# Tuning an antibody against sigma-70 region 2

The target is sigma-70 region 2, from Eubacteriales: MEDILSVPQTYTEYELEEITPIINKWLLTLSKKEQALFILRYWQGESVKSIAKQWNTSSNKLSGKLFRLRNNLKQALEKEGIFL

The starting antibody Fv, with each chain numbered sequentially: VH: QVQLVQSGAEVRKPGASVTVSCKTSGYTFTSHAIVWVRQAPGQGLEWMGVINPNDGDTYFAQKFKGRVTLTRDTSTSTVFMELSSLRSDDTAIYYCARDDGDVDLNPLLLTLAFWGQGTLVTVSS VL: DIVMTQSPLSLPVTPGEAASISCRSSQSLLKSRGIIFLDWYLQKPGQSPQLLIYLVSMRDTGVPHRFSGSGSGTEFTLKISRVEAEDVGVYYCMQSTYTPTFGQGTKVEIK

All structures and binding effects described here come from computation, not from measurement.

## CDR-H3 and the light-chain surface

What does heavy-chain L105F + light-chain I35Y do to the starting design, our baseline? Predicted binding is far weaker. Heavy-chain L105 in CDR-H3 rests against target K33, W55 and K65, and light-chain I35 in CDR-L1 against target I39 and L40. With both aromatic rings added, the antibody cannot be placed reliably, and neither substitution can be singled out.

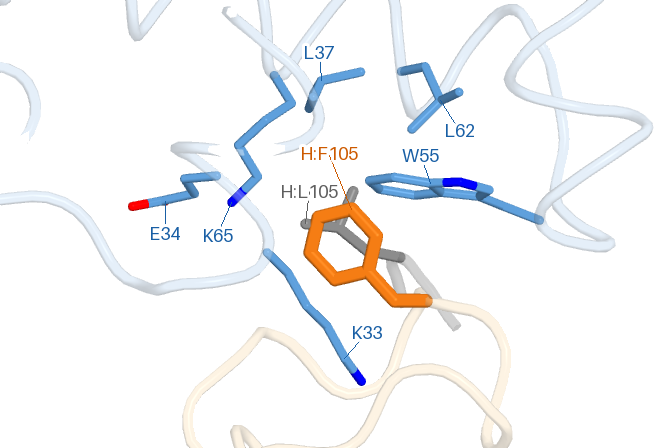
Heavy-chain L105F, with the old side chain gray, the new one orange, and target residues including K33, W55 and K65 blue. In every panel, a dashed line is a polar contact in that particular model; the text counts only contacts that most of the models share.

How does light-chain I35Y + Y54F compare? It ranks far lower than the baseline. Light-chain Y54, a framework residue, lies against target K32 and hydrogen-bonds to target Q35. Phenylalanine keeps the ring but lacks the hydroxyl, although without a dependable structure the loss cannot be traced to that difference.

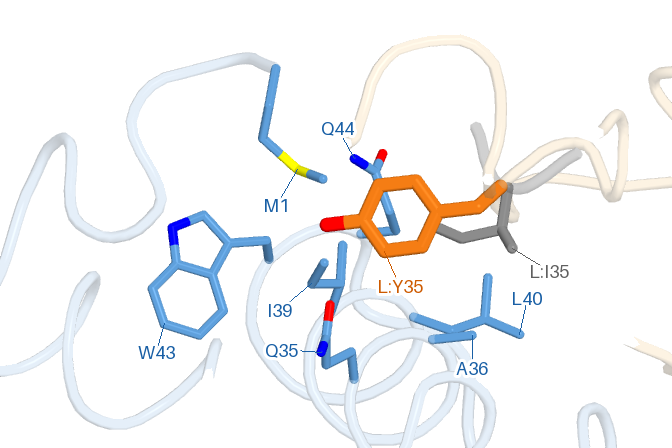
Light-chain I35Y, overlaid on the baseline pose near target A36, I39, L40 and Q44.

What about light-chain R33I + G34L, in CDR-L1? The result is a predicted loss. Light-chain R33 hydrogen-bonds to the backbone of target Q44, a residue that light-chain G34 only grazes. Isoleucine's side chain cannot make that bond, and leucine may restrict the loop, but the new geometry is uncertain.

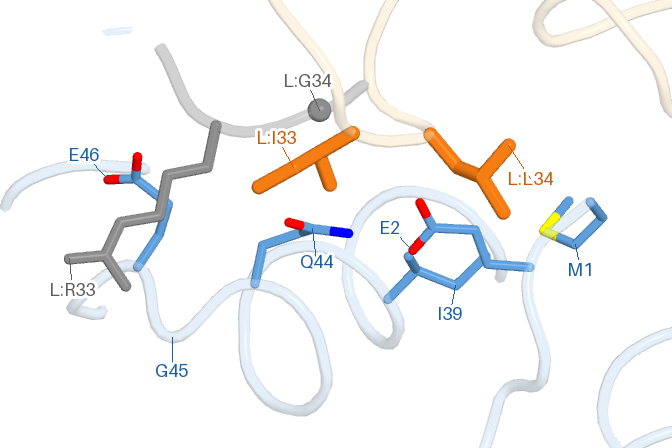
Light-chain R33I + G34L, overlaid on the baseline pose near target Q44, G45 and E46.

How does light-chain D60W, in CDR-L2, fare? It brings a large predicted loss. The aspartate forms a salt bridge with target K32, whereas the variant has no trustworthy pose. This lone substitution suggests that the site favors a negative charge, has little room for tryptophan, or both.

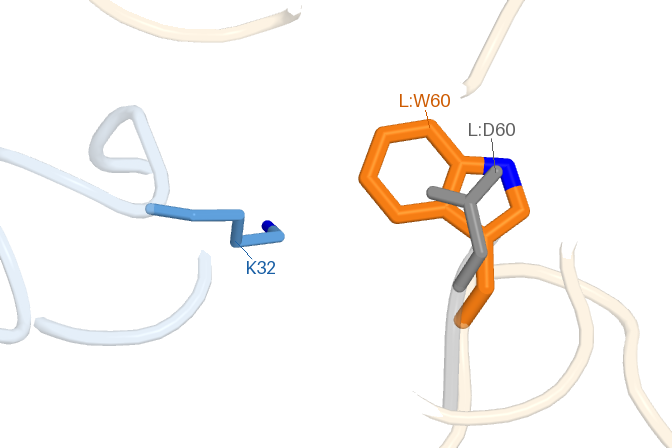
Light-chain D60W beside target K32.

What follows from heavy-chain G101L + light-chain G34R? The variant ranks far lower. The heavy-chain glycine merely brushes target S31 and K33, and the light-chain glycine target Q44, so the old contacts explain little and the new ones are unresolved. One or both loops may depend on glycine's backbone freedom.

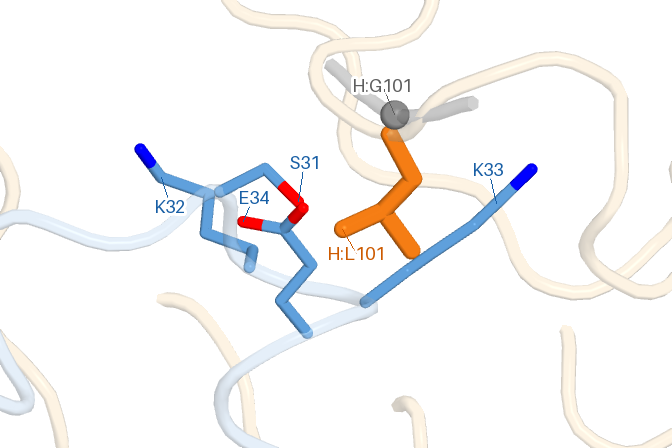
Heavy-chain G101L, overlaid on the baseline pose near target S31, K32, K33 and E34.

Where does heavy-chain D99Y + light-chain I35Y land? Its predicted binding is much weaker. Heavy-chain D99 in CDR-H3 pairs with the positive charge of target K33, which neutral tyrosine cannot balance. That is a plausible cost, but no clear pose emerges and the light-chain substitution may also contribute.

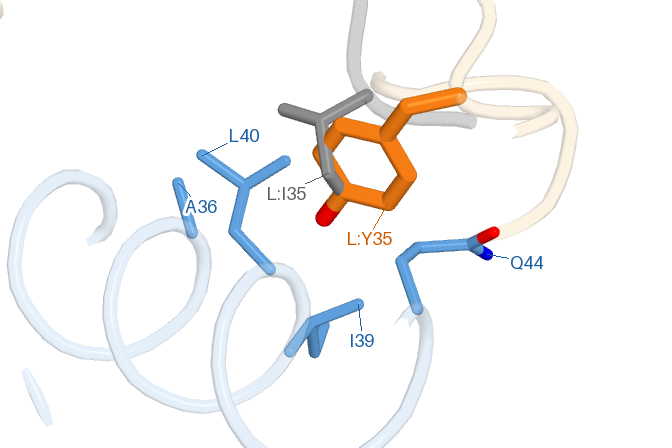
Light-chain I35Y among target A36, I39, L40 and Q44.

## Around target K32 and Q35

What happens with light-chain Y54R + L55G? Predicted binding is weaker. Arginine puts a positive charge where tyrosine meets target K32, and glycine removes the CDR-L2 side chain touching target A36. Repulsion or a loosened loop could be responsible, though the modelled complex is too uncertain to say.

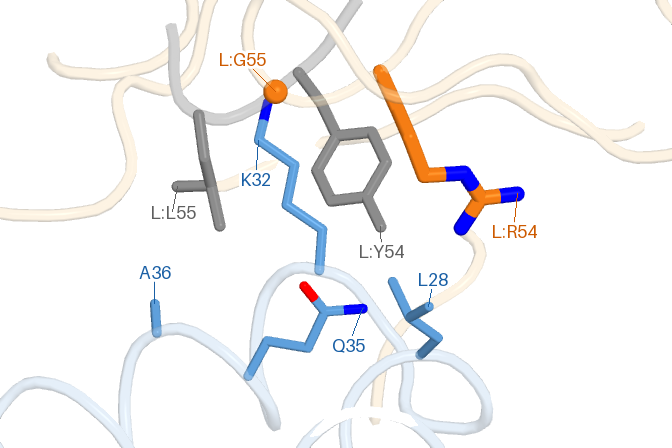
Light-chain Y54R + L55G near target L28, K32, Q35 and A36.

And light-chain Y54S alone? It ranks about level, so the baseline stays. Serine still touches target K32 but loses the hydrogen bond to target Q35. Heavy-chain D100 also loses its salt bridge to target K32, while light-chain I35 gains contact with target A36. The ring and its hydrogen bond appear dispensable, perhaps because other contacts adjust.

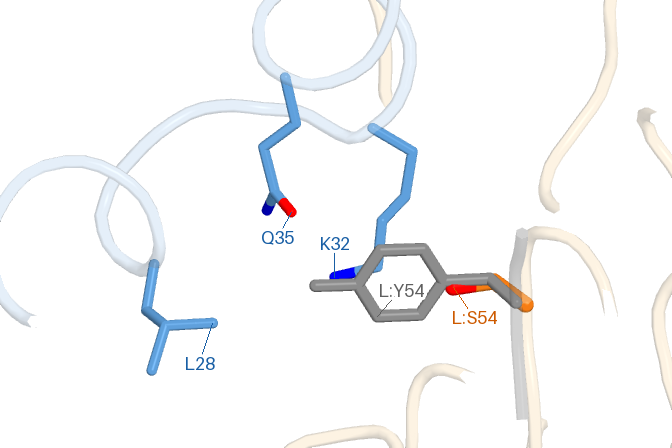
Light-chain Y54S near target L28, K32 and Q35.

What is the effect of heavy-chain D100W, in CDR-H3? A large predicted loss follows. The aspartate nestles against target K32, bonding to its backbone and pairing with its charge, while the variant finds no convincing placement. Since the previous variant sheds that salt bridge harmlessly, tryptophan's bulk seems the likelier problem.

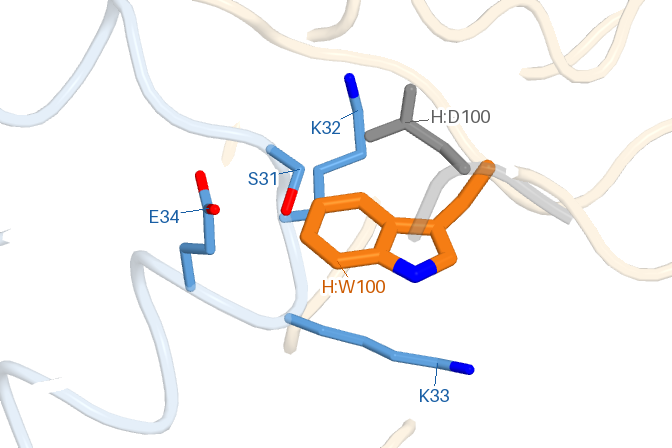
Heavy-chain D100W, overlaid on the baseline pose near target S31, K32, K33 and E34.

## Around target Q54 and W55

How does light-chain S32L + M58I perform? Predicted binding is essentially unchanged, and neither substitution is kept. In CDR-L1, leucine trades serine's hydrogen bond to target Q54 for packing against target L40, Q54 and W55, possibly an even exchange. Light-chain position 58, in CDR-L2, stays on the fringe of target L28 and Q35.

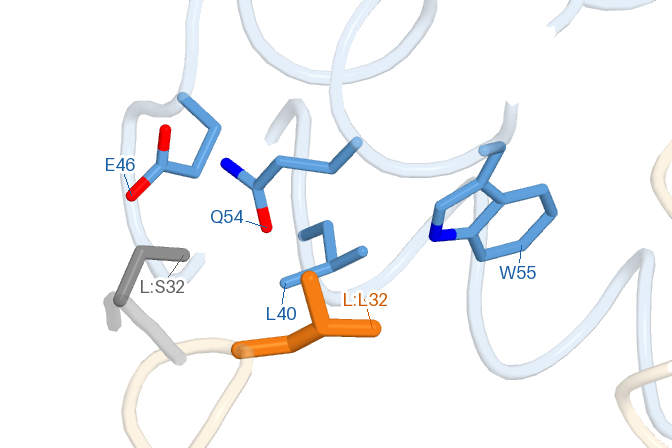
Light-chain S32L near target L40, E46, Q54 and W55.

What about heavy-chain N106F + light-chain S32L? This pair ranks lower. Heavy-chain N106 in CDR-H3 hydrogen-bonds to the backbone of target W55, which a phenyl ring cannot do. The new contacts are unclear, but the earlier tolerance of light-chain S32L points tentatively to the asparagine substitution.

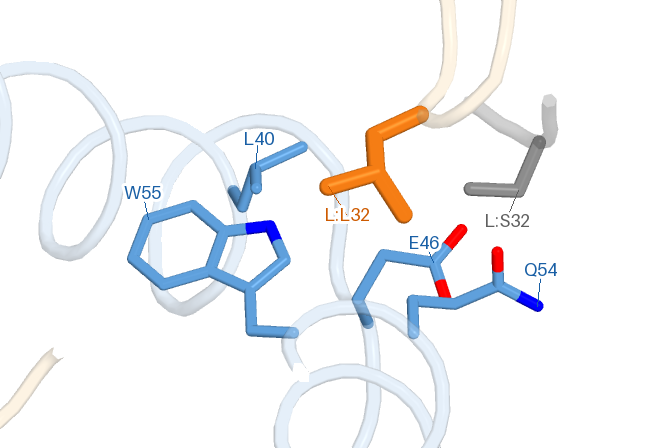
Light-chain S32L with target L40, E46, Q54 and W55.

## CDR-H3 and CDR-L1 along the target helices

What does heavy-chain D99T + L105V do? Predicted binding becomes far weaker. Threonine removes the charge that pairs with target K33, and valine shortens the side chain reaching target K33, W55 and K65. Either could matter, and there is no reliable structure to distinguish them.

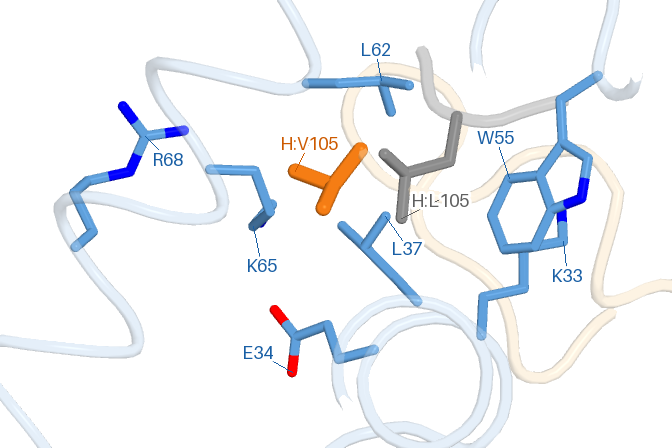
Heavy-chain L105V, overlaid on the baseline pose near target K33, W55, L62 and K65.

How does heavy-chain A113E, in CDR-H3, fare? It ranks higher and becomes the baseline. Alanine has no consistent target contact, whereas the longer, acidic glutamate forms a salt bridge with target K32. This apparently outweighs two side effects: heavy-chain D102 comes near the like charge of target E34, and heavy-chain N106 stops packing against target W55.

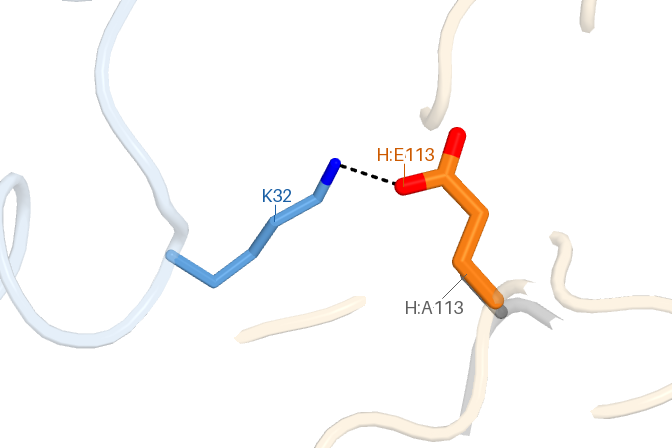
Heavy-chain A113E beside target K32.

What comes of adding heavy-chain T111I + light-chain I35Y? The predicted gain is large, and both join the baseline. In CDR-H3, threonine touches only target K32, while isoleucine also reaches target K33, plausibly suiting the lysines' hydrocarbon stems. Light-chain Y35 keeps target L40, exchanges target I39 for A36, hydrogen-bonds to target Q44, and makes a backbone hydrogen bond with target W55.

Elsewhere, heavy-chain L105 shifts from target K33 toward T57 and K61, and heavy-chain D100 trades its salt bridge for a bond to the backbone of target K33. Neither substitution earns sole credit. Light-chain I35Y also appears in three much weaker predicted binders, so its partners seem to matter.

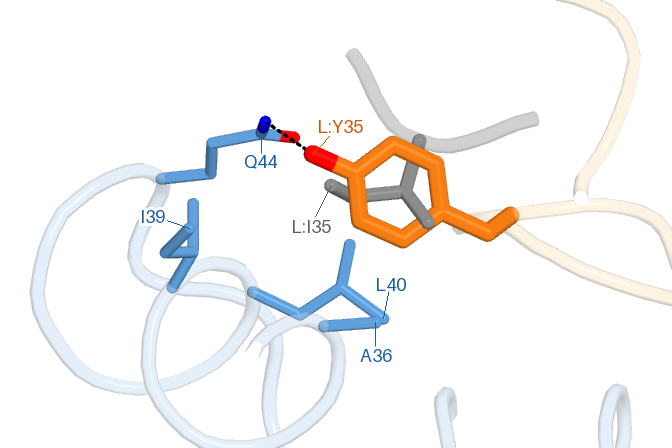
Light-chain I35Y with target A36, I39, L40 and Q44.

What does light-chain S32P do to this baseline? It gives a predicted loss and is dropped. Here the serine hydrogen-bonds to target S50 and Q54 and rests against target K53. Proline holds no lasting contact, and the bonds from light-chain L29 and K31 to target Q54 disappear, as does that from light-chain Y35 to target Q44. Rigid and lacking both a hydroxyl and a backbone NH, proline probably disturbs the surrounding loop.

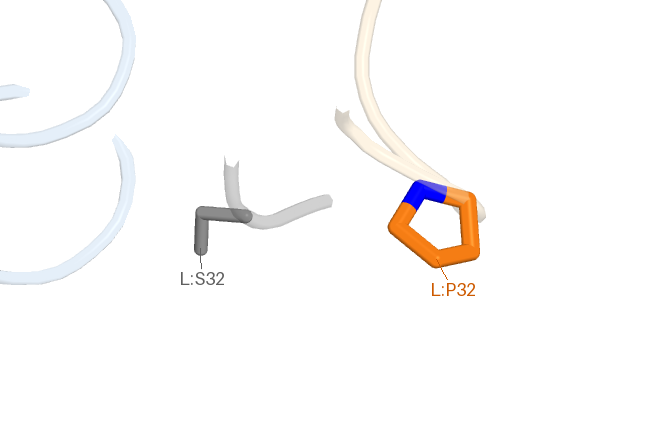
Light-chain S32P, with the baseline antibody overlaid on the variant's pose.

## The whole interface

The best design carries heavy-chain A113E + T111I and light-chain I35Y, and ranks far higher than the start: VH: QVQLVQSGAEVRKPGASVTVSCKTSGYTFTSHAIVWVRQAPGQGLEWMGVINPNDGDTYFAQKFKGRVTLTRDTSTSTVFMELSSLRSDDTAIYYCARDDGDVDLNPLLLILEFWGQGTLVTVSS VL: DIVMTQSPLSLPVTPGEAASISCRSSQSLLKSRGYIFLDWYLQKPGQSPQLLIYLVSMRDTGVPHRFSGSGSGTEFTLKISRVEAEDVGVYYCMQSTYTPTFGQGTKVEIK

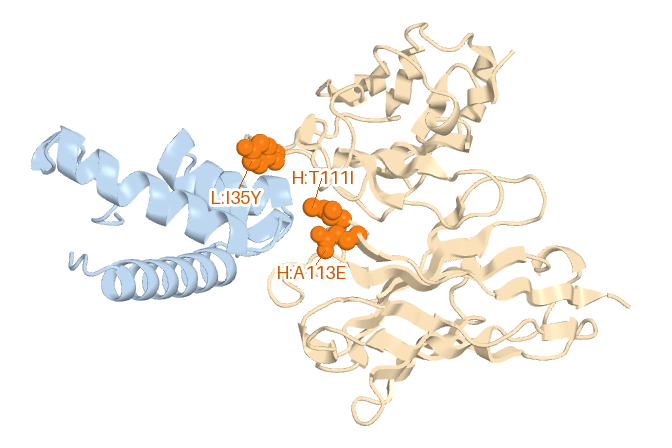
The final complex, with the target pale blue, the antibody pale orange, and side chains that differ from the start as orange spheres.

The predictions favor acidic side chains facing the target's basic helical residues. Heavy-chain E113 and light-chain D60 pair with target K32, while heavy-chain D99, D102 and D104 pair with target K33, K65 and R68, respectively. Nonpolar side chains complete this surface: heavy-chain I111 against target K32 and K33, heavy-chain L105 against target K61, L62 and K65, and heavy-chain L109 and light-chain F37 against target W55.

They also favor compact polar residues at heavy-chain 100 and 106, which bond to the target backbone, and a CDR-L1 loop able to hydrogen-bond around target Q54. Tyrosine suits light-chain 35 when heavy-chain I111 and E113 accompany it, and light-chain R33 supplies a positive partner for target E46.

In the starting design, serine is tolerated at light-chain 54, as are leucine and isoleucine together at light-chain 32 and 58. The predictions disfavor tryptophan at heavy-chain 100 or light-chain 60, and proline at light-chain 32. Less certainly, because the evidence comes from paired substitutions, they also disfavor replacing heavy-chain D99, G101, L105 or N106, or light-chain G34.